# A minibinder against a GCN5 N-acetyltransferase

The starting design was a minibinder of 66 residues in three helices, modelled against the N-acetyltransferase GCN5 from Burkholderiaceae.

Target sequence: MFVRALTPADAASFQSLRLSALKLSPSSFASTYDDEKNRSLDDVAARLIHTEEQAVFGAFDEERLVGLTGVRRNAFRAHGHQAHLWGVYVTPGCRGAGVSRKLLAEAIQFAREIPGVTQVHLTVAADNAVAIQLYRSLGFDTLACEPDSIFSDGTRDDDVLMCLHLASDSD

Starting design: GPTFKEALASFLRAAPRMNFAEKARFLERIQRRFADQMTNPDFARLARIYYGAEDLHKAEERRRNQ

In silico complex, binder last:
Amino acid sequence: MFVRALTPADAASFQSLRLSALKLSPSSFASTYDDEKNRSLDDVAARLIHTEEQAVFGAFDEERLVGLTGVRRNAFRAHGHQAHLWGVYVTPGCRGAGVSRKLLAEAIQFAREIPGVTQVHLTVAADNAVAIQLYRSLGFDTLACEPDSIFSDGTRDDDVLMCLHLASDSD
Amino acid sequence: GPTFKEALASFLRAAPRMNFAEKARFLERIQRRFADQMTNPDFARLARIYYGAEDLHKAEERRRNQ
């Protein structure tokens, strides 16, 4: 098993795993299978363009894509010291702290290399204790609890915003 | 469930009644909640709306202080 940044050439593999994730674990994502099932591969490929401020990482079991996470700098210049993790997923057959941990470590290292970024943020459903425990083991702390009522009819639990402070290179 | 498009529409309907701090917090929540769904053009659109609101706020501050 290894982790690498995806490229536009990975669009078909990304879309296949992504749609499976949205169908099997719908409560884990802001997006839905119905929202994404008709995205063109060109639109998917555009999402995988690696820049200095954003990347998508994939975990591979041999040549099979089995895990995903995205990372990007906050879009707002007032928050340019923050990067966000999104879309964290590992297929059930490959689940274990080792795969998720390796995938997250690569995304966090990418964020560390973005000039001026000192924090990594993520959002996770409040009832996802397993994910929250994993993130805490990586050094994330709860920053805030955000009610989802502003965006939904109460079919999703509130979100927990978590933050990892990136260590400086002193010492 | 809710989508980035629906959340942005809700922001736009509420925006005339919000000051900049309220607009900024709303847009920040949209990014955090829907990043997983958003495309690169969506992020650019959200940023453009944020900067537009910020520029208006700064202009209003200058007039009020003069």

The binder's helix 2 ran from the target's I150 and F151, past E146 and W86, to R18. Helix 3 lay along the target's loop from N74 to H79, with the ring of F76 between the two helices.

Every structure and binding outcome here was predicted by computer, and none was measured. Each mutant was built on the best design so far and compared with it, and its mutations were kept only if it did better.

## The target's F76 and F151 loops

We began with L46M+E54D. The binder's L46 had packed against the target's F76, and E54 had formed a salt bridge with the target's R77. The modelled interface deteriorated sharply. Methionine still reached F76, but the shorter aspartate only grazed R77. Either the lost bridge or a poorer fit of the flexible methionine could have been responsible.

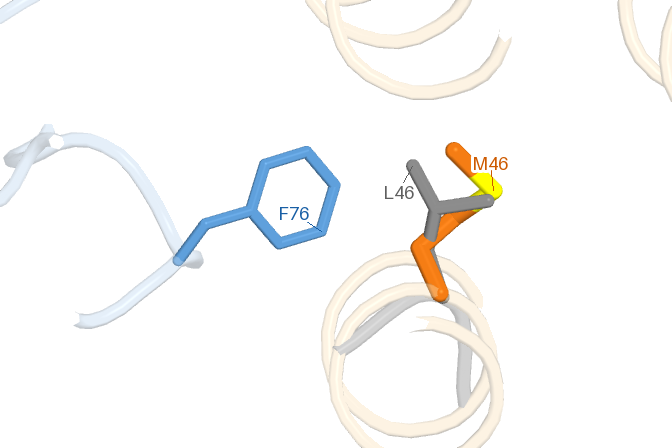
L46M beside the target's F76, with the old side chain gray, the new one orange and target residues blue. Only one of the repeated predictions is pictured each time, with dashes for its possible hydrogen bonds; the text follows the consensus of the predictions, so the two can differ.

Next came F26Y+D55N. The binder's F26 had rested on the target's I150, while D55 had hardly reached R77. This mutant outperformed the start in silico and became the best design so far. Tyrosine stayed on I150, and asparagine found no steady partner, so the contacts offered little explanation.

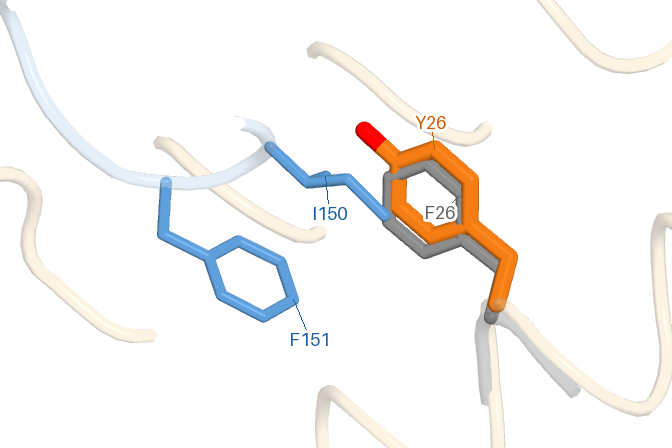
F26Y, shown with the target's I150 and F151.

E28I+R33P changed helix 2. E28 had packed on the target's F76 and hydrogen bonded to H79, and R33 had touched the target's F151 and paired with D148. The combination was computed to be highly unfavorable. The model could no longer place the binder reliably. Proline probably disrupted the helix, although isoleucine also could not supply the bond to H79.

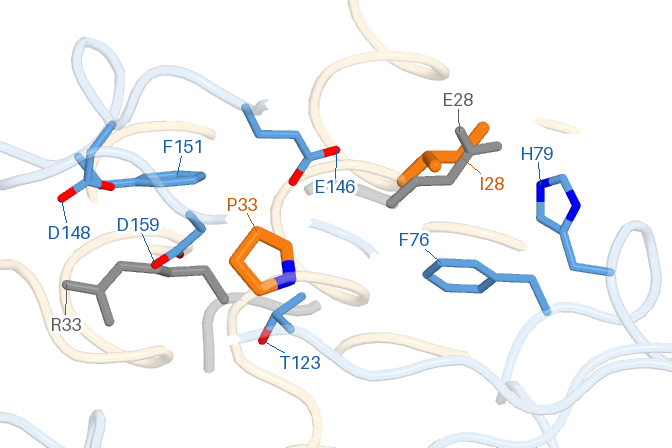
E28I+R33P laid onto the earlier design's pose, near the target's F76, H79, D148 and F151.

Y51D stood alone, replacing a tyrosine that by now only brushed the target's R77. It was expected to help, and it was carried forward. The aspartate packed against R77 and hydrogen bonded to its backbone, and the binder's N55 gained a hydrogen bond to the same arginine. A short, negative side chain apparently suited this positively charged spot.

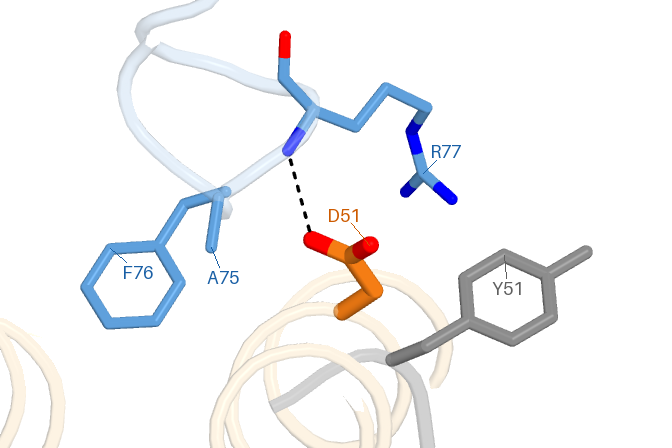
Y51D beside the target's A75, F76 and R77.

L46Q swapped the leucine on the target's F76 for a polar residue of similar size. It underperformed badly in silico, leaving no trustworthy binding arrangement. An amide is costly to bury without hydrogen bond partners, so leucine was probably needed to cover the ring, to stabilize the binder's own fold, or both.

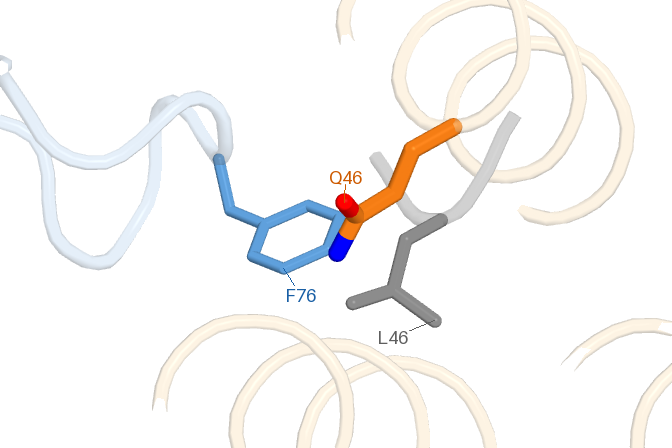
L46Q and the target's F76.

In R33H+M38G, the outgoing arginine had bridged to the target's D148 and packed on F151 and R156, while the methionine had only skimmed the target's R47. The modelled interface got much worse. Histidine touched the target's A30 and F151 but made no salt bridge, and the binder's D36 lost its backbone bond to the target's R18. Glycine may also have loosened the turn after helix 2.

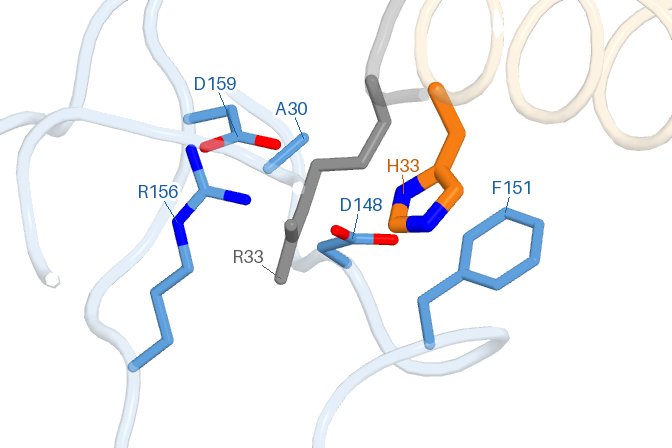
R33H among the target's A30, D148, F151 and R156.

Y50Q removed a ring that had packed on the target's F76 and hydrogen bonded to H79. This was expected to hurt considerably. Glutamine kept touching F76 but missed H79, and the hydrogen bonds from the binder's D51 and N55 to R77 disappeared too. The broad, rigid tyrosine seemed to have seated this whole stretch of helix 3.

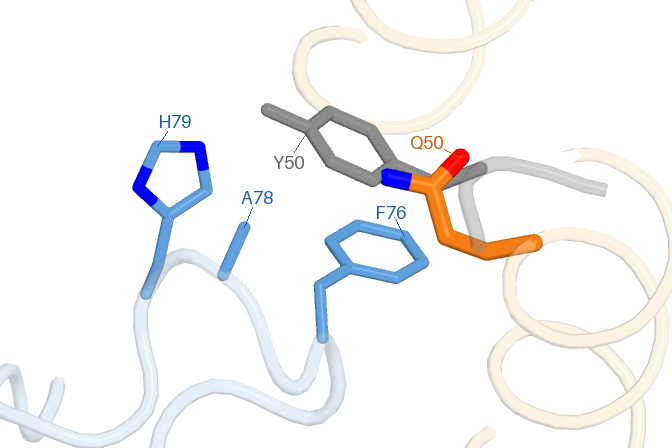
Y50Q with the target's F76, A78 and H79.

Y26F+T39S restored the original phenylalanine and trimmed a loop residue. In the best design so far, Y26 sat at the fringe of the target's I150 and F151, and T39 had no lasting contact. The result was computed to be neutral. Phenylalanine packed on both target residues, and serine stayed free. The hydroxyl at position 26 thus looked dispensable, hinting that D55N had supplied the earlier gain.

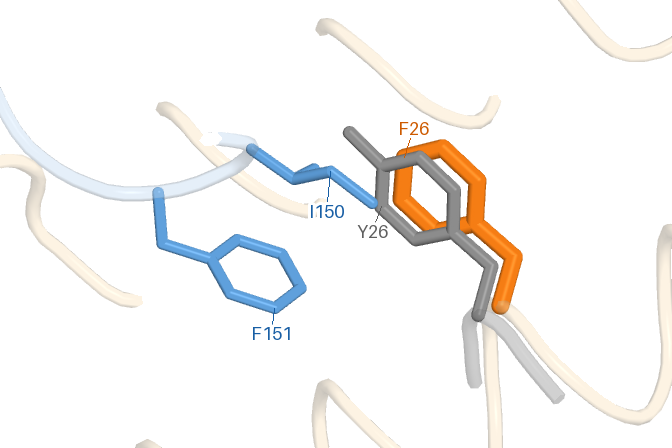
Y26F next to the target's I150 and F151.

## The end of helix 2 and the flanking contacts

We then came to D36W+Y50E. D36 had made a salt bridge with the target's R18 and packed on A30 and W86, and Y50 had engaged the target's F76 and H79. The mutant underperformed in silico. Tryptophan packed among the target's F14, R18, V56 and W86 but gave up the bridge, and glutamate lost the bond to H79. The added nonpolar contact apparently did not repay those losses.

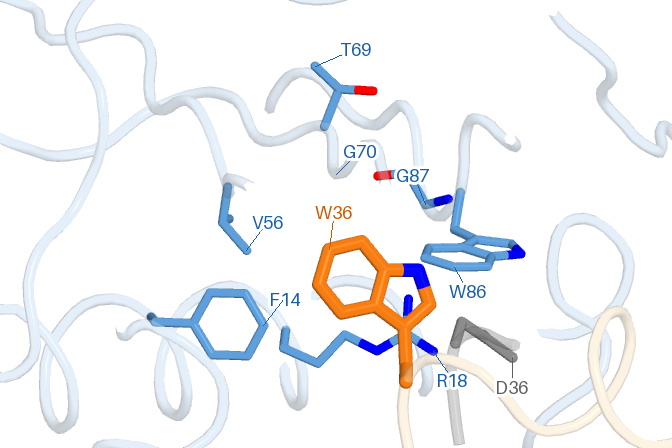
D36W among the target's F14, R18, V56 and W86.

I30K+A47L altered nonpolar contacts on both sides: I30 had lain on the target's F151, and A47 on its A75. The pair was computed to be strongly unfavorable. Lysine held no stable contact, the binder's P2 and A7 also left F151, and leucine packed on F76 instead of A75. The charge may have broken up the cluster around F151, though the leucine's bulk could have contributed.

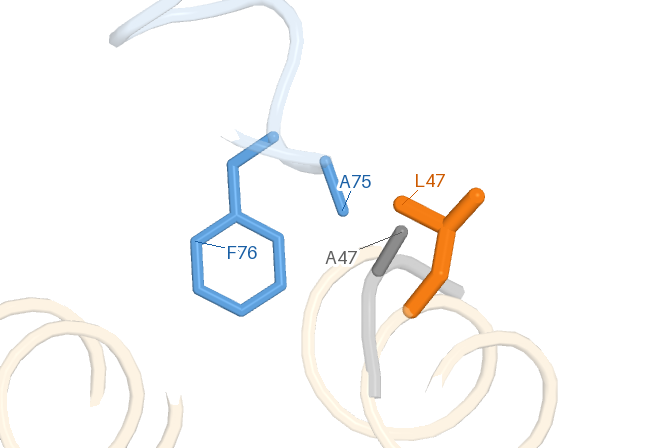
A47L beside the target's A75 and F76.

Q37E+E54D followed. Q37 had bonded to the backbone of the target's A30 and packed on S31, and E54 had paired with R77. The modelled interface was about as good as before. Glutamate kept only the packing, and aspartate just brushed the target's A78. With D51 and N55 now available to R77, the bridge seemed expendable. That cast some suspicion on L46M in the first mutant, although the background had changed.

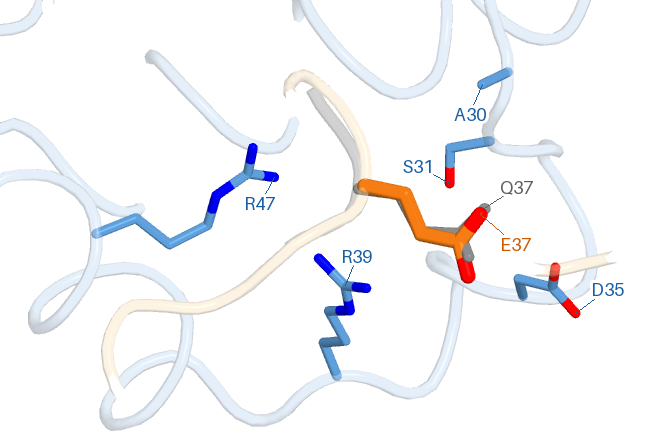
Q37E near the target's A30, S31, R39 and R47.

With R29K+D51G, the affected residues were an arginine lying on the target's I150 and F151 and the aspartate bonded to R77. In silico, this mutant underperformed by a wide margin, and no dependable pose emerged. Glycine lacks a side chain and destabilizes helices, while lysine lacks arginine's flat surface for packing. Either might have mattered.

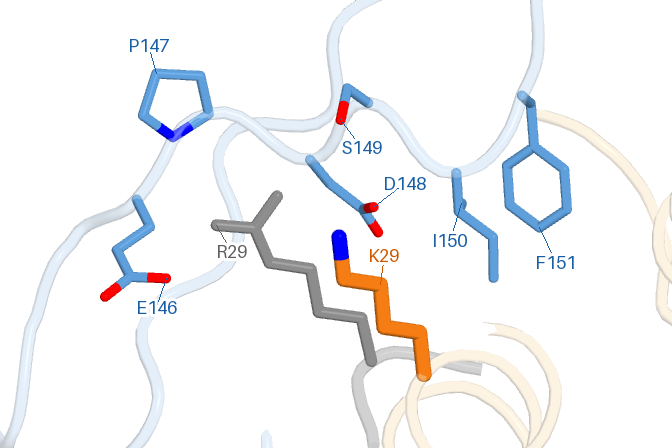
R29K along the target's loop from E146 to F151.

A7V enlarged a helix 1 residue that touched the target's F151. It was expected neither to help nor to hurt. Valine kept the contact, and the binder's Y26 also packed on F151. There seemed to be room for a slightly larger nonpolar group, but no reward for it.

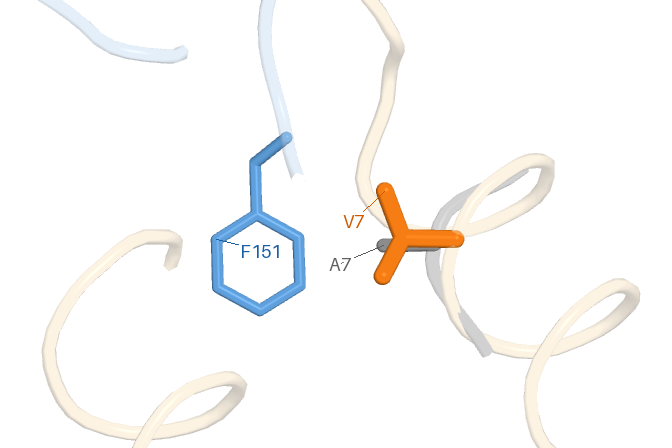
A7V and the target's F151.

## The strands around W86 and the F76 loop

Y26F+A35F combined the return to phenylalanine with a larger residue late in helix 2. Y26 had been marginal at the target's I150 and F151, and A35 had scarcely reached the target's R47 and W86. The modelled interface improved, making this the best design so far. F26 packed on I150 and F151, and F35 settled against the target's R72, H84 and W86. Since Y26F had been neutral alongside T39S, the likelier cause was F35 covering strand surface that alanine could not reach.

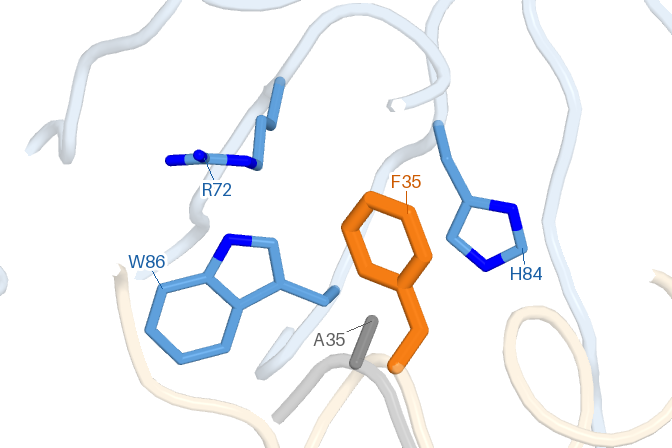
A35F against the target's R72, H84 and W86.

D51I put a branched hydrocarbon where aspartate had packed on the target's R77 and bonded to its backbone. The mutation was computed to be unfavorable. Isoleucine made no persistent contact with the target. As aspartate had also beaten tyrosine here, this position appeared to favor a compact hydrogen bond acceptor over bulk.

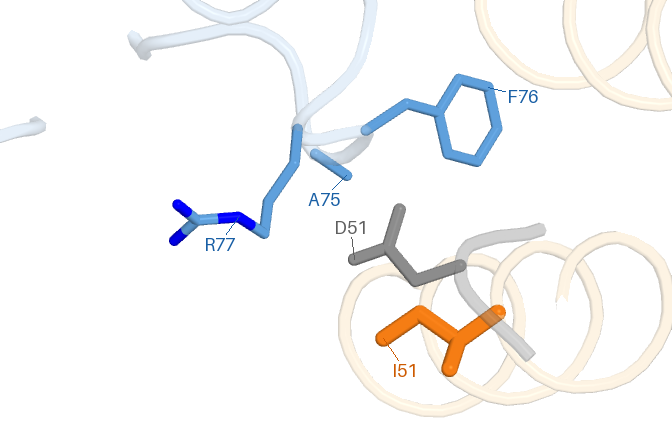
D51I with the target's A75, F76 and R77.

L27E replaced a leucine that only lightly touched the target's F76. It was expected to hurt severely, and the binder's placement became uncertain. So slight a contact hardly explained this. Perhaps leucine supported the packing between the binder's helices, or a charge was poorly tolerated so near the ring.

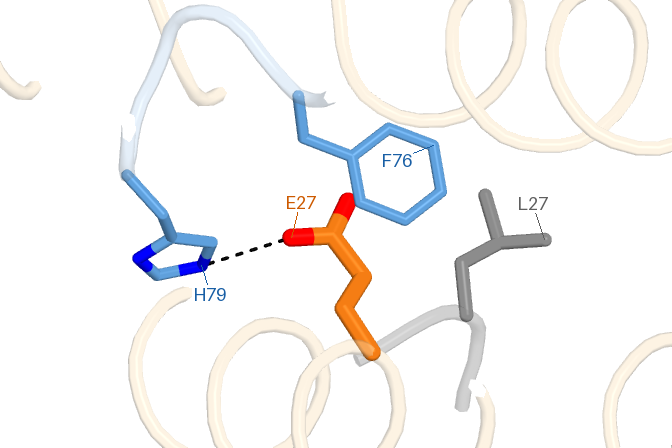
L27E near the target's F76 and H79.

In R32K+F35N, the arginine had paired with the target's E146 and packed on L161, and the phenylalanine had covered the target's R72, H84 and W86. The modelled interface deteriorated. Lysine touched H84 and L161 and gained a backbone bond to the target's T123, but the salt bridges to E146 from both position 32 and the binder's R29 were gone. Asparagine retained only W86. Lost charge pairing and lost aromatic packing were both plausible causes.

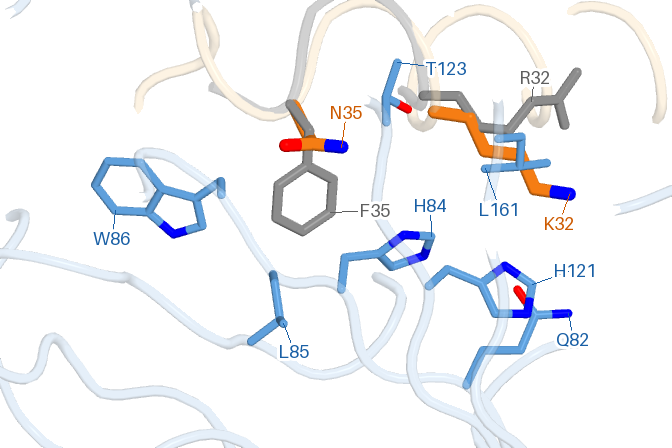
R32K+F35N beside the target's H84, W86, T123 and L161.

## What this target wants

The best design overall carried A35F+Y51D+D55N, with position 26 back at phenylalanine. It far outperformed the start in silico, and its interface was predicted with confidence.

Final design: GPTFKEALASFLRAAPRMNFAEKARFLERIQRRFFDQMTNPDFARLARIYDGAENLHKAEERRRNQ

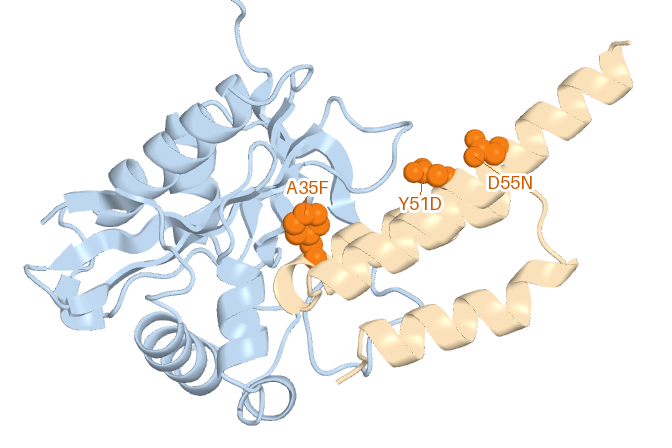
The final complex, with the target pale blue, the binder pale orange and side chains that differ from the start as orange spheres.

The predictions favored nonpolar cover for the target's aromatic residues. Around its F76, that meant the binder's L46 and Y50, supported by L27. Its F151 was enclosed by the binder's P2, A7, F26, I30 and F34, with valine tolerated at position 7 and tyrosine at 26. The strand surface at the target's H84 and W86 suited an aromatic ring at binder position 35.

Around these patches, the favored design matched polar groups: the binder's D51 and N55 with the target's R77, R29 and R32 with its E146, D36 with its R18, and E28 with its H79. The arginines, D36, E28 and I30 were changed only in pairs, so their individual importance remained uncertain. Binder positions 37, 39 and 54 looked more forgiving.

The clearest things to avoid, according to the predictions, were glutamate at binder position 27, glutamine at 46 or 50, and a bulky residue such as isoleucine at 51. Proline or glycine within the contacting helices also looked risky, although neither was tested alone.